Biochemist: The target is the cyclic diguanosine monophosphate-binding protein PA4608 from Pseudomonas aeruginosa.

Target sequence: MSDQHDERRRFHRIAFDADSEILQGERRWEVLLHDVSLHGILVGQPQDWNGDPQRPFEARLYLGLDVLIRMEISLAWARDGLLGFECQHIDLDSISHLRRLVELNLGDEELLERELALLVSAHDD

Starting antibody Fv, numbered sequentially along each chain: VH: QVQLVQSGAEVKKPGASVKVSCKASGYTFTDFTINWMRQAPGQGLEWMGWINAEDGETTYADKFQGRVTFTLDTSISTAYMELSRLRSDDTAVYYCARQASGQRSGVIAYWGQGTLVTVSS VL: DVVMTQSPLSLPVTLGQPASISCRSSQSSLDSEGVPAFHWYLQKPGQSPQLLIYLAHRRASGVPDRFSGSGSGTDFTLKISRVEAEDVGVYYCMQGLGGLATFGQGTKLEIK

Predicted complex (target, then binder):
Amino acid sequence: MSDQHDERRRFHRIAFDADSEILQGERRWEVLLHDVSLHGILVGQPQDWNGDPQRPFEARLYLGLDVLIRMEISLAWARDGLLGFECQHIDLDSISHLRRLVELNLGDEELLERELALLVSAHDD
Amino acid sequence: QVQLVQSGAEVKKPGASVKVSCKASGYTFTDFTINWMRQAPGQGLEWMGWINAEDGETTYADKFQGRVTFTLDTSISTAYMELSRLRSDDTAVYYCARQASGQRSGVIAYWGQGTLVTVSS
Amino acid sequence: DVVMTQSPLSLPVTLGQPASISCRSSQSSLDSEGVPAFHWYLQKPGQSPQLLIYLAHRRASGVPDRFSGSGSGTDFTLKISRVEAEDVGVYYCMQGLGGLATFGQGTKLEIK
């Protein structure tokens, strides 16, 4: 069963309070995660930020003890105390975790009800 | 929720062997490593080694090499620790614990309730 | 061989006061990517150990924010900002590097 109504559906960028850090070489910054998707992340700029924007970074998103999402990212922009990163590479385990978290964190009650209705329809065969 | 439930207390004589079971639930058993620890009465925690439930690979702490064996029965999500040639100083509470996933740093997160093994003549 | 040395080994504390436990590893706890393979556990009386802090400074689920961890390399500190009665027990540091695990001797925290 396609999520077809969803021909125009797109992955939502979802804010959540994951314990998060950005790494570059031996440098590490604890960051406040504002948004994440398969395409990138948005974080608050840490006070001691001195990352080299011309080199890649790694993001680590800790979702409890058993889920770690790792992304290779590049700095796309910095503005108003925020850093926008674009995803360059993400492994299969991290993709699977991120997709599940995006699905579970659809915070709109109407969207959640729609998703549940689609699942029920798929099982009525 | 992750649970590790261990077999009951054992009383053994010196020279015997003991086999402690650790039944896991609430997660996919073959995705995680099980560690074994022990704690003699009034003493600290002592790591004995681990078994990777995915491929059966084991590591044993040097002190126990040659006396301890870790095994699995994946059909019932159960890990086993067998300690042979028991001595009175093997009297301890034995713990199994599951290692966290996605972390390279050996986070031992979910612990069983412990199994008292008493070795006395 | 890694040796983990905790200080103090006995820690009597007045309720509501801060407490601090130090742990030194004989070898660096940092892995090849700079992540500290260093953790703290609490064993309450009559219970199994429970994870408190992992990767030096991250609180495990359900651990109150009065617990904090700090340090890197070889020297680590666990702090309790205001000790409560439920904090009584033995605290262990542990290094989990290279597929090996080593516990410290334990620090017994008691209310005086």

Structural biologist: Every structure and outcome here is a computational estimate, not a measurement.

Biochemist: Would heavy-chain Val107Tyr with light-chain Arg58Met help or hurt the interaction?

Structural biologist: Hurt, the prediction says. These sit in CDR-H3 and CDR-L2, but neither design docks convincingly, so contacts cannot say why. The start remains our reference, the best design so far.

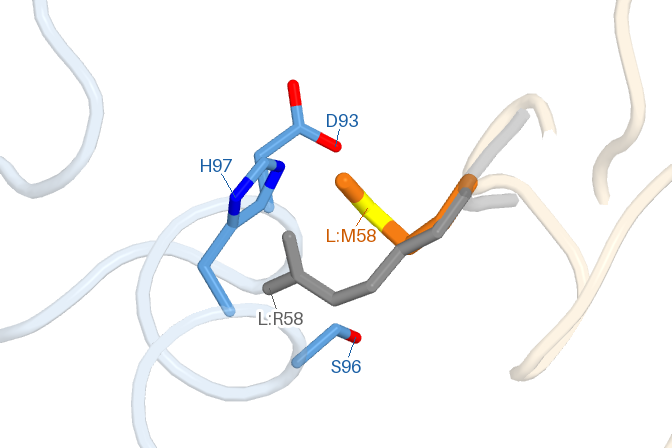
Light-chain Arg58Met, with the old binder overlaid on the new pose, shows the old side chain in gray, the new in orange, and target Asp93, Ser96 and His97 in blue. Dashes in these pictures mark polar contacts in a single prediction; the discussion ignores those that don't recur across predictions.

Biochemist: Does heavy-chain Phe32Arg damage the interface?

Structural biologist: No, predicted binding holds. Trading a CDR-H1 aromatic ring for a positive charge leaves the binder's placement uncertain.

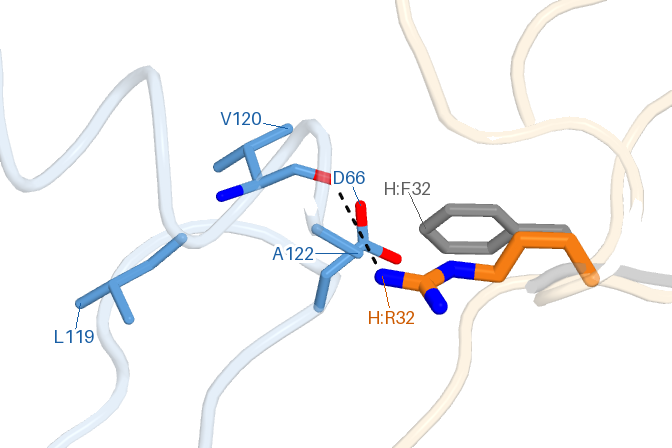
Heavy-chain Phe32Arg, with the binders overlaid, near target Asp66, Leu119, Val120 and Ala122.

Biochemist: Would you expect heavy-chain Thr33Ile with light-chain Val35Asn and His57Ser to help engagement?

Structural biologist: No, modelled engagement seems unaffected. These CDR-H1, CDR-L1 and CDR-L2 substitutions still yield no reliable interface.

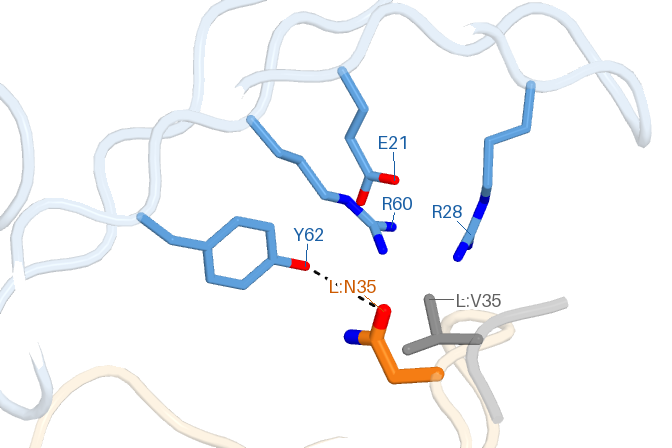
Light-chain Val35Asn near target Glu21, Arg28, Arg60 and Tyr62.

Biochemist: What is the expected effect of light-chain Leu30Glu?

Structural biologist: It probably diminishes predicted binding. A hydrophobic CDR-L1 residue becomes acidic, but without a trustworthy pose the cause is unclear.

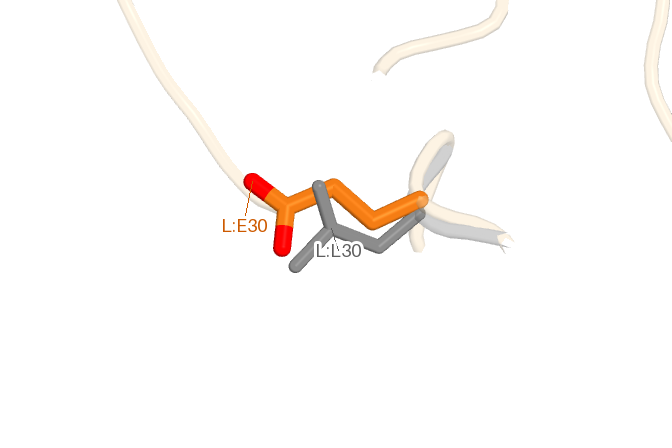
Light-chain Leu30Glu, with the binders overlaid and no target residue close enough to draw.

Biochemist: Would heavy-chain Gly102Ile help or hurt?

Structural biologist: It is predicted to help, and becomes the reference. A credible pose appears, with this CDR-H3 isoleucine lying against target Leu65, Asp66, Val67 and Leu68 and forming a backbone-to-backbone hydrogen bond with that Leu65. Replacing flexible glycine may steady the loop beside this largely hydrophobic stretch.

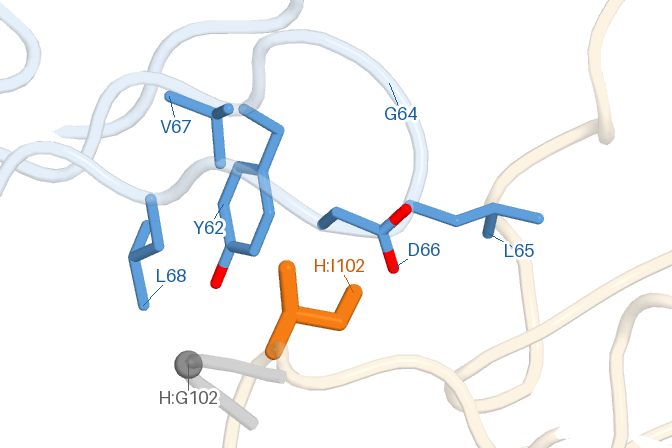
Heavy-chain Gly102Ile near target Tyr62 and Gly64 through Leu68.

Biochemist: Do heavy-chain Ile102Glu and Val107Ile with light-chain Val35Ser damage the interface?

Structural biologist: No, they benefit predicted binding, and all three join the reference. Light-chain Ser35 hydrogen-bonds to target Arg60, which valine only grazes, and a hydroxyl plausibly suits that charged neighbour better. Heavy-chain Glu102 keeps no steady contact, so the isoleucine's packing appears dispensable, while heavy-chain residue 107 brushes target Leu65 either way. No substitution can take sole credit.

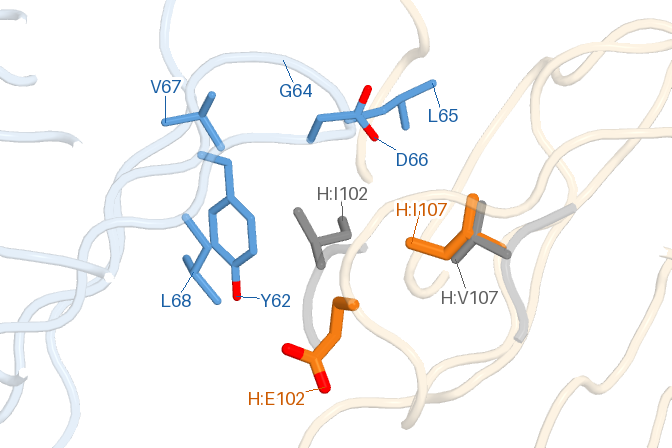
Heavy-chain Ile102Glu and Val107Ile near target Tyr62 and Gly64 through Leu68.

Biochemist: Would you expect heavy-chain Phe32Tyr to help engagement?

Structural biologist: No, computed engagement is about the same. Phenylalanine rests against target Asp66, whereas tyrosine only skims it. The backbone hydrogen bond from light-chain Gly34 to target Arg28 also goes, at little apparent cost.

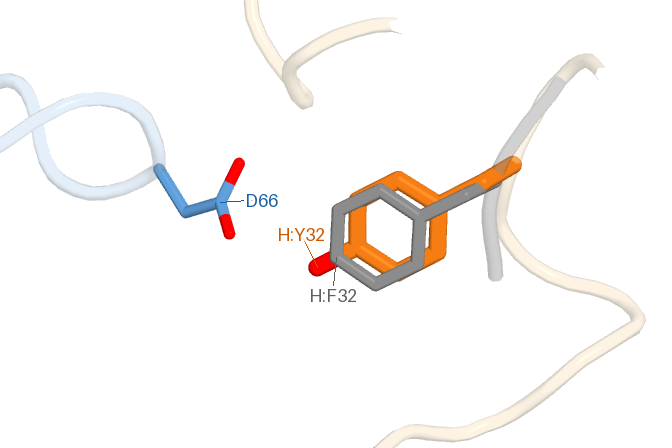
Heavy-chain Phe32Tyr beside target Asp66.

Biochemist: What should heavy-chain Thr33Ile and Ser101Ala with light-chain His57Ser do to binding?

Structural biologist: They are expected to diminish it greatly. Light-chain residue 57 loses its hydrogen bond and packing with target Glu30. Heavy-chain residue 101 exchanges hydrogen bonds to target Asp66 for contacts with target Tyr62 and Leu65, while heavy-chain residue 33 has no steady partner either way. The pose shifts, and new salt bridges to target Arg60 and Arg70 do not compensate. Losing the polar anchors may be responsible; the earlier neutral variant containing His57Ser has no settled interface to lose.

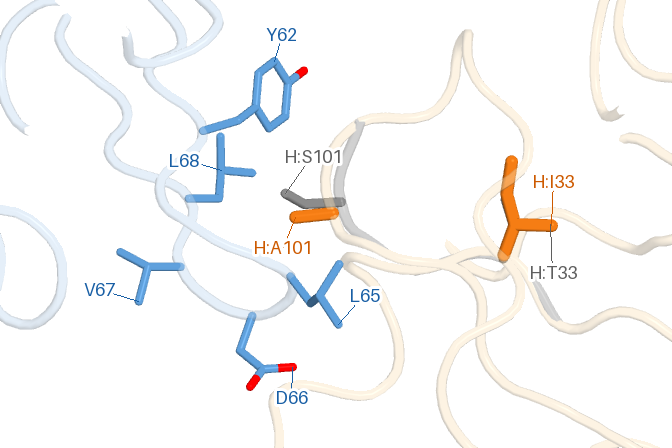
Heavy-chain Ser101Ala and Thr33Ile, with the binders overlaid, near target Tyr62 and Leu65 through Leu68.

Biochemist: Would light-chain Phe38Leu and Ala60Val help or hurt?

Structural biologist: Help, by the prediction, and both enter the reference. In CDR-L2, valine reaches target Leu65 where alanine makes no steady contact, plausibly burying more hydrophobic surface. Residue 38 in CDR-L1 has no steady target contact before or after, though it could contribute indirectly.

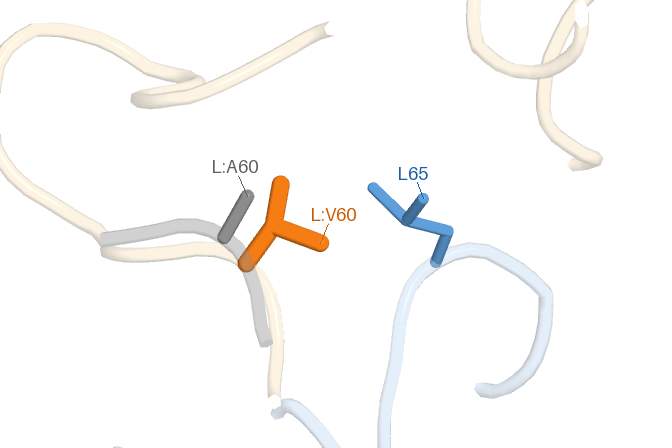
Light-chain Ala60Val beside target Leu65.

Biochemist: Does heavy-chain Ser101Arg with light-chain Tyr54Leu and Arg58Asn damage the interface?

Structural biologist: Yes, predicted binding suffers badly, and no reliable pose remains. In the reference, light-chain Arg58 forms salt bridges with target Asp19, Glu21 and Glu30 and leans on target Tyr62. Light-chain framework Tyr54 meets target Leu65, and heavy-chain Ser101 holds target Asp66. Neutral asparagine cannot replace those salt bridges, a plausible cause that this variant does not isolate.

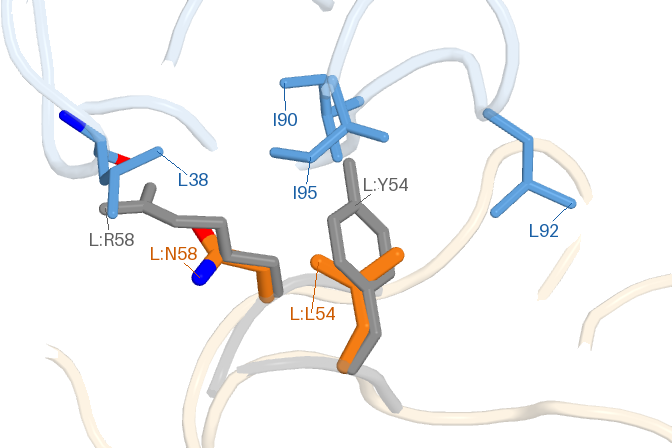
Light-chain Arg58Asn and Tyr54Leu, with the binders overlaid, near target Leu38, Ile90, Leu92 and Ile95.

Biochemist: Would you expect heavy-chain Phe32Tyr with light-chain Glu33Asn to help engagement?

Structural biologist: No, it seems unaffected in the model. Either ring packs against target Asp66. In CDR-L1, asparagine gives up glutamate's salt bridges to target Arg60 and Arg70, but keeps a backbone hydrogen bond to the former and hydrogen-bonds to the latter. The charge appears optional.

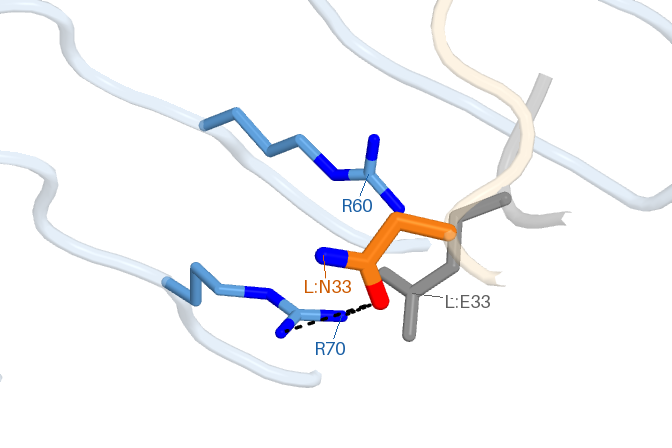
Light-chain Glu33Asn near target Arg60 and Arg70.

Biochemist: Briefly, what is the expected effect of light-chain Glu33Trp and Arg58Asn?

Structural biologist: Binding is expected to fall sharply, and the docking becomes uncertain. Both substitutions remove charges, one facing the target's arginines and one its acidic cluster. Arg58Asn again accompanies a large loss, although bulky tryptophan may share the blame.

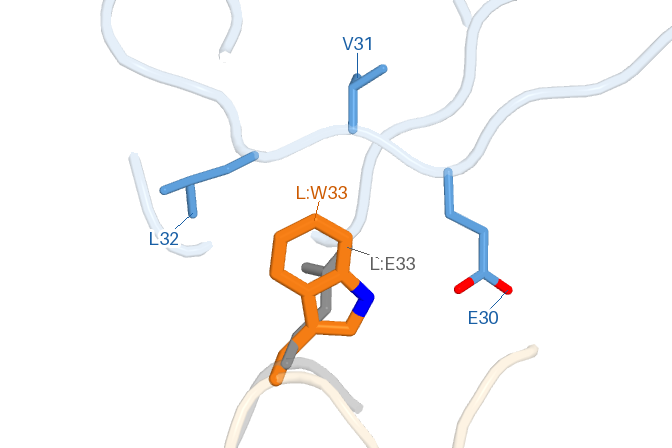
Light-chain Glu33Trp, with the binders overlaid, near target Glu30, Val31 and Leu32.

Biochemist: Would heavy-chain Phe32Tyr and Glu102Lys help or hurt?

Structural biologist: Neither, really, as computed. The ring stays against target Asp66. Glutamate only grazes target Leu68 and lysine has no steady partner, which may explain why reversing the charge is tolerated. Heavy-chain Gln103 gains contact with target Leu68, while light-chain Ser35 loses its bond to target Arg60.

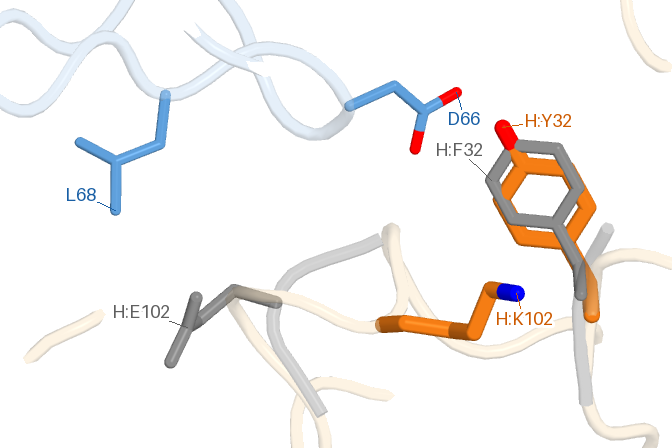
Heavy-chain Phe32Tyr and Glu102Lys near target Asp66 and Leu68.

Biochemist: Does heavy-chain Ser101Arg alone damage the interface?

Structural biologist: No, predicted binding holds. Like serine, arginine packs and hydrogen-bonds with target Asp66. It also reaches target His123, but light-chain contacts with target Arg60 and Leu65 are lost. This points to light-chain Tyr54Leu, Arg58Asn or both in the earlier triple substitution.

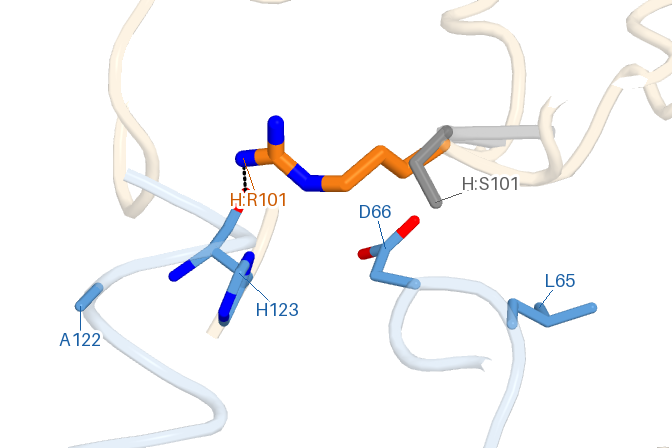
Heavy-chain Ser101Arg, with the binders overlaid, near target Leu65, Asp66, Ala122 and His123.

Biochemist: Would you expect heavy-chain Arg98Tyr with light-chain Tyr54Leu to help engagement?

Structural biologist: No, they are predicted to hinder it severely, leaving no dependable pose. The first removes a CDR-H3 salt bridge to target Asp66, and the second removes a ring that rests on target Leu65. Either loss could matter.

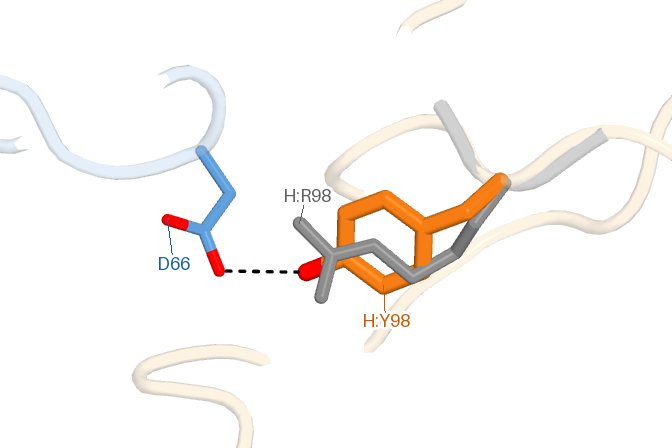
Heavy-chain Arg98Tyr, with the binders overlaid, near target Asp66.

Biochemist: What effect do you expect from light-chain Glu33Asp, Ser35Asn and His57Ser?

Structural biologist: Much weaker predicted binding. Both CDR-L1 residues leave target Arg60 for target Arg28, although the shorter aspartate still pairs with target Arg70. Serine again fails to replace histidine's contacts with target Glu30, and some packing on target Tyr62, Leu65 and Asp66 disappears. The damage may be cumulative.

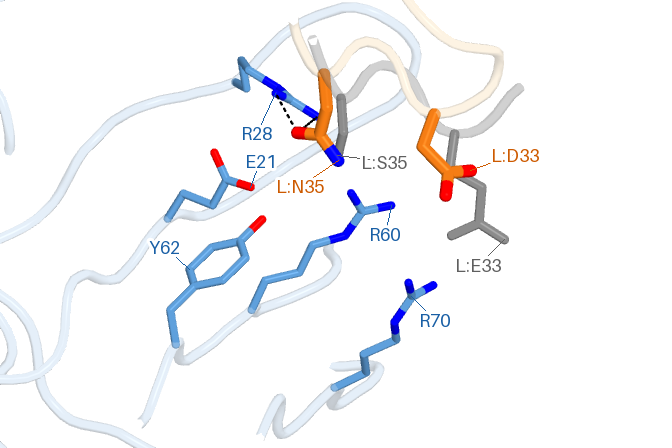
Light-chain Glu33Asp and Ser35Asn near target Glu21, Arg28, Arg60, Tyr62 and Arg70.

Biochemist: Would light-chain Glu33Tyr and Pro36Trp help or hurt?

Structural biologist: Neither, in the prediction. Tyrosine loses the salt bridges but keeps the backbone hydrogen bond to target Arg60 and lies against target Arg70, perhaps compensating. Proline only brushes target Arg28, and tryptophan finds no lasting contact. The reference stands.

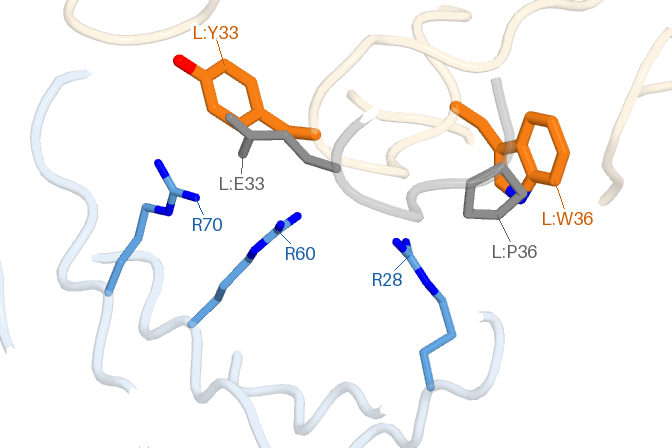
Light-chain Glu33Tyr and Pro36Trp near target Arg28, Arg60 and Arg70.

Biochemist: Which design is best overall?

Structural biologist: The one carrying heavy-chain Gly102Glu and Val107Ile with light-chain Val35Ser, Phe38Leu and Ala60Val. Its predicted binding is far better than the start's, with moderate confidence in the interface.

Its sequence: VH: QVQLVQSGAEVKKPGASVKVSCKASGYTFTDFTINWMRQAPGQGLEWMGWINAEDGETTYADKFQGRVTFTLDTSISTAYMELSRLRSDDTAVYYCARQASEQRSGIIAYWGQGTLVTVSS VL: DVVMTQSPLSLPVTLGQPASISCRSSQSSLDSEGSPALHWYLQKPGQSPQLLIYLAHRRVSGVPDRFSGSGSGTDFTLKISRVEAEDVGVYYCMQGLGGLATFGQGTKLEIK

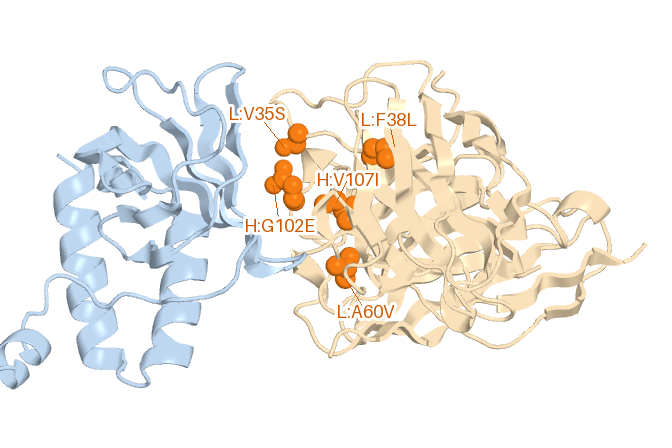
The final complex, with the target pale blue, the binder pale orange and side chains that differ from the start as orange spheres.

Biochemist: What does this target want from a binder?

Structural biologist: The predictions favor hydrophobic packing flanked by matched charges. Target Leu65 is surrounded by aliphatic and aromatic side chains: heavy-chain Ala100 and Tyr110, and light-chain Leu51, Tyr54 and Val60. Target Asp66 takes a positive partner, heavy-chain Arg98, along with a ring at heavy-chain 32 and a hydrogen-bonding residue, serine or arginine, at heavy-chain 101.

The target's acidic Asp19, Glu21 and Glu30 favor light-chain Arg58, with light-chain His57 bonding to the last of them. Target Arg60 suits hydrogen bonds from light-chain Ser35 and the backbone of light-chain 33, where glutamate, asparagine and tyrosine fare similarly. Heavy-chain 102 accepts either charge.

The predictions argue against replacing heavy-chain Arg98 or light-chain Tyr54, His57 and Arg58, though that evidence comes entirely from combined substitutions. Extra contacts with the target's C-terminal tail bring no net predicted gain.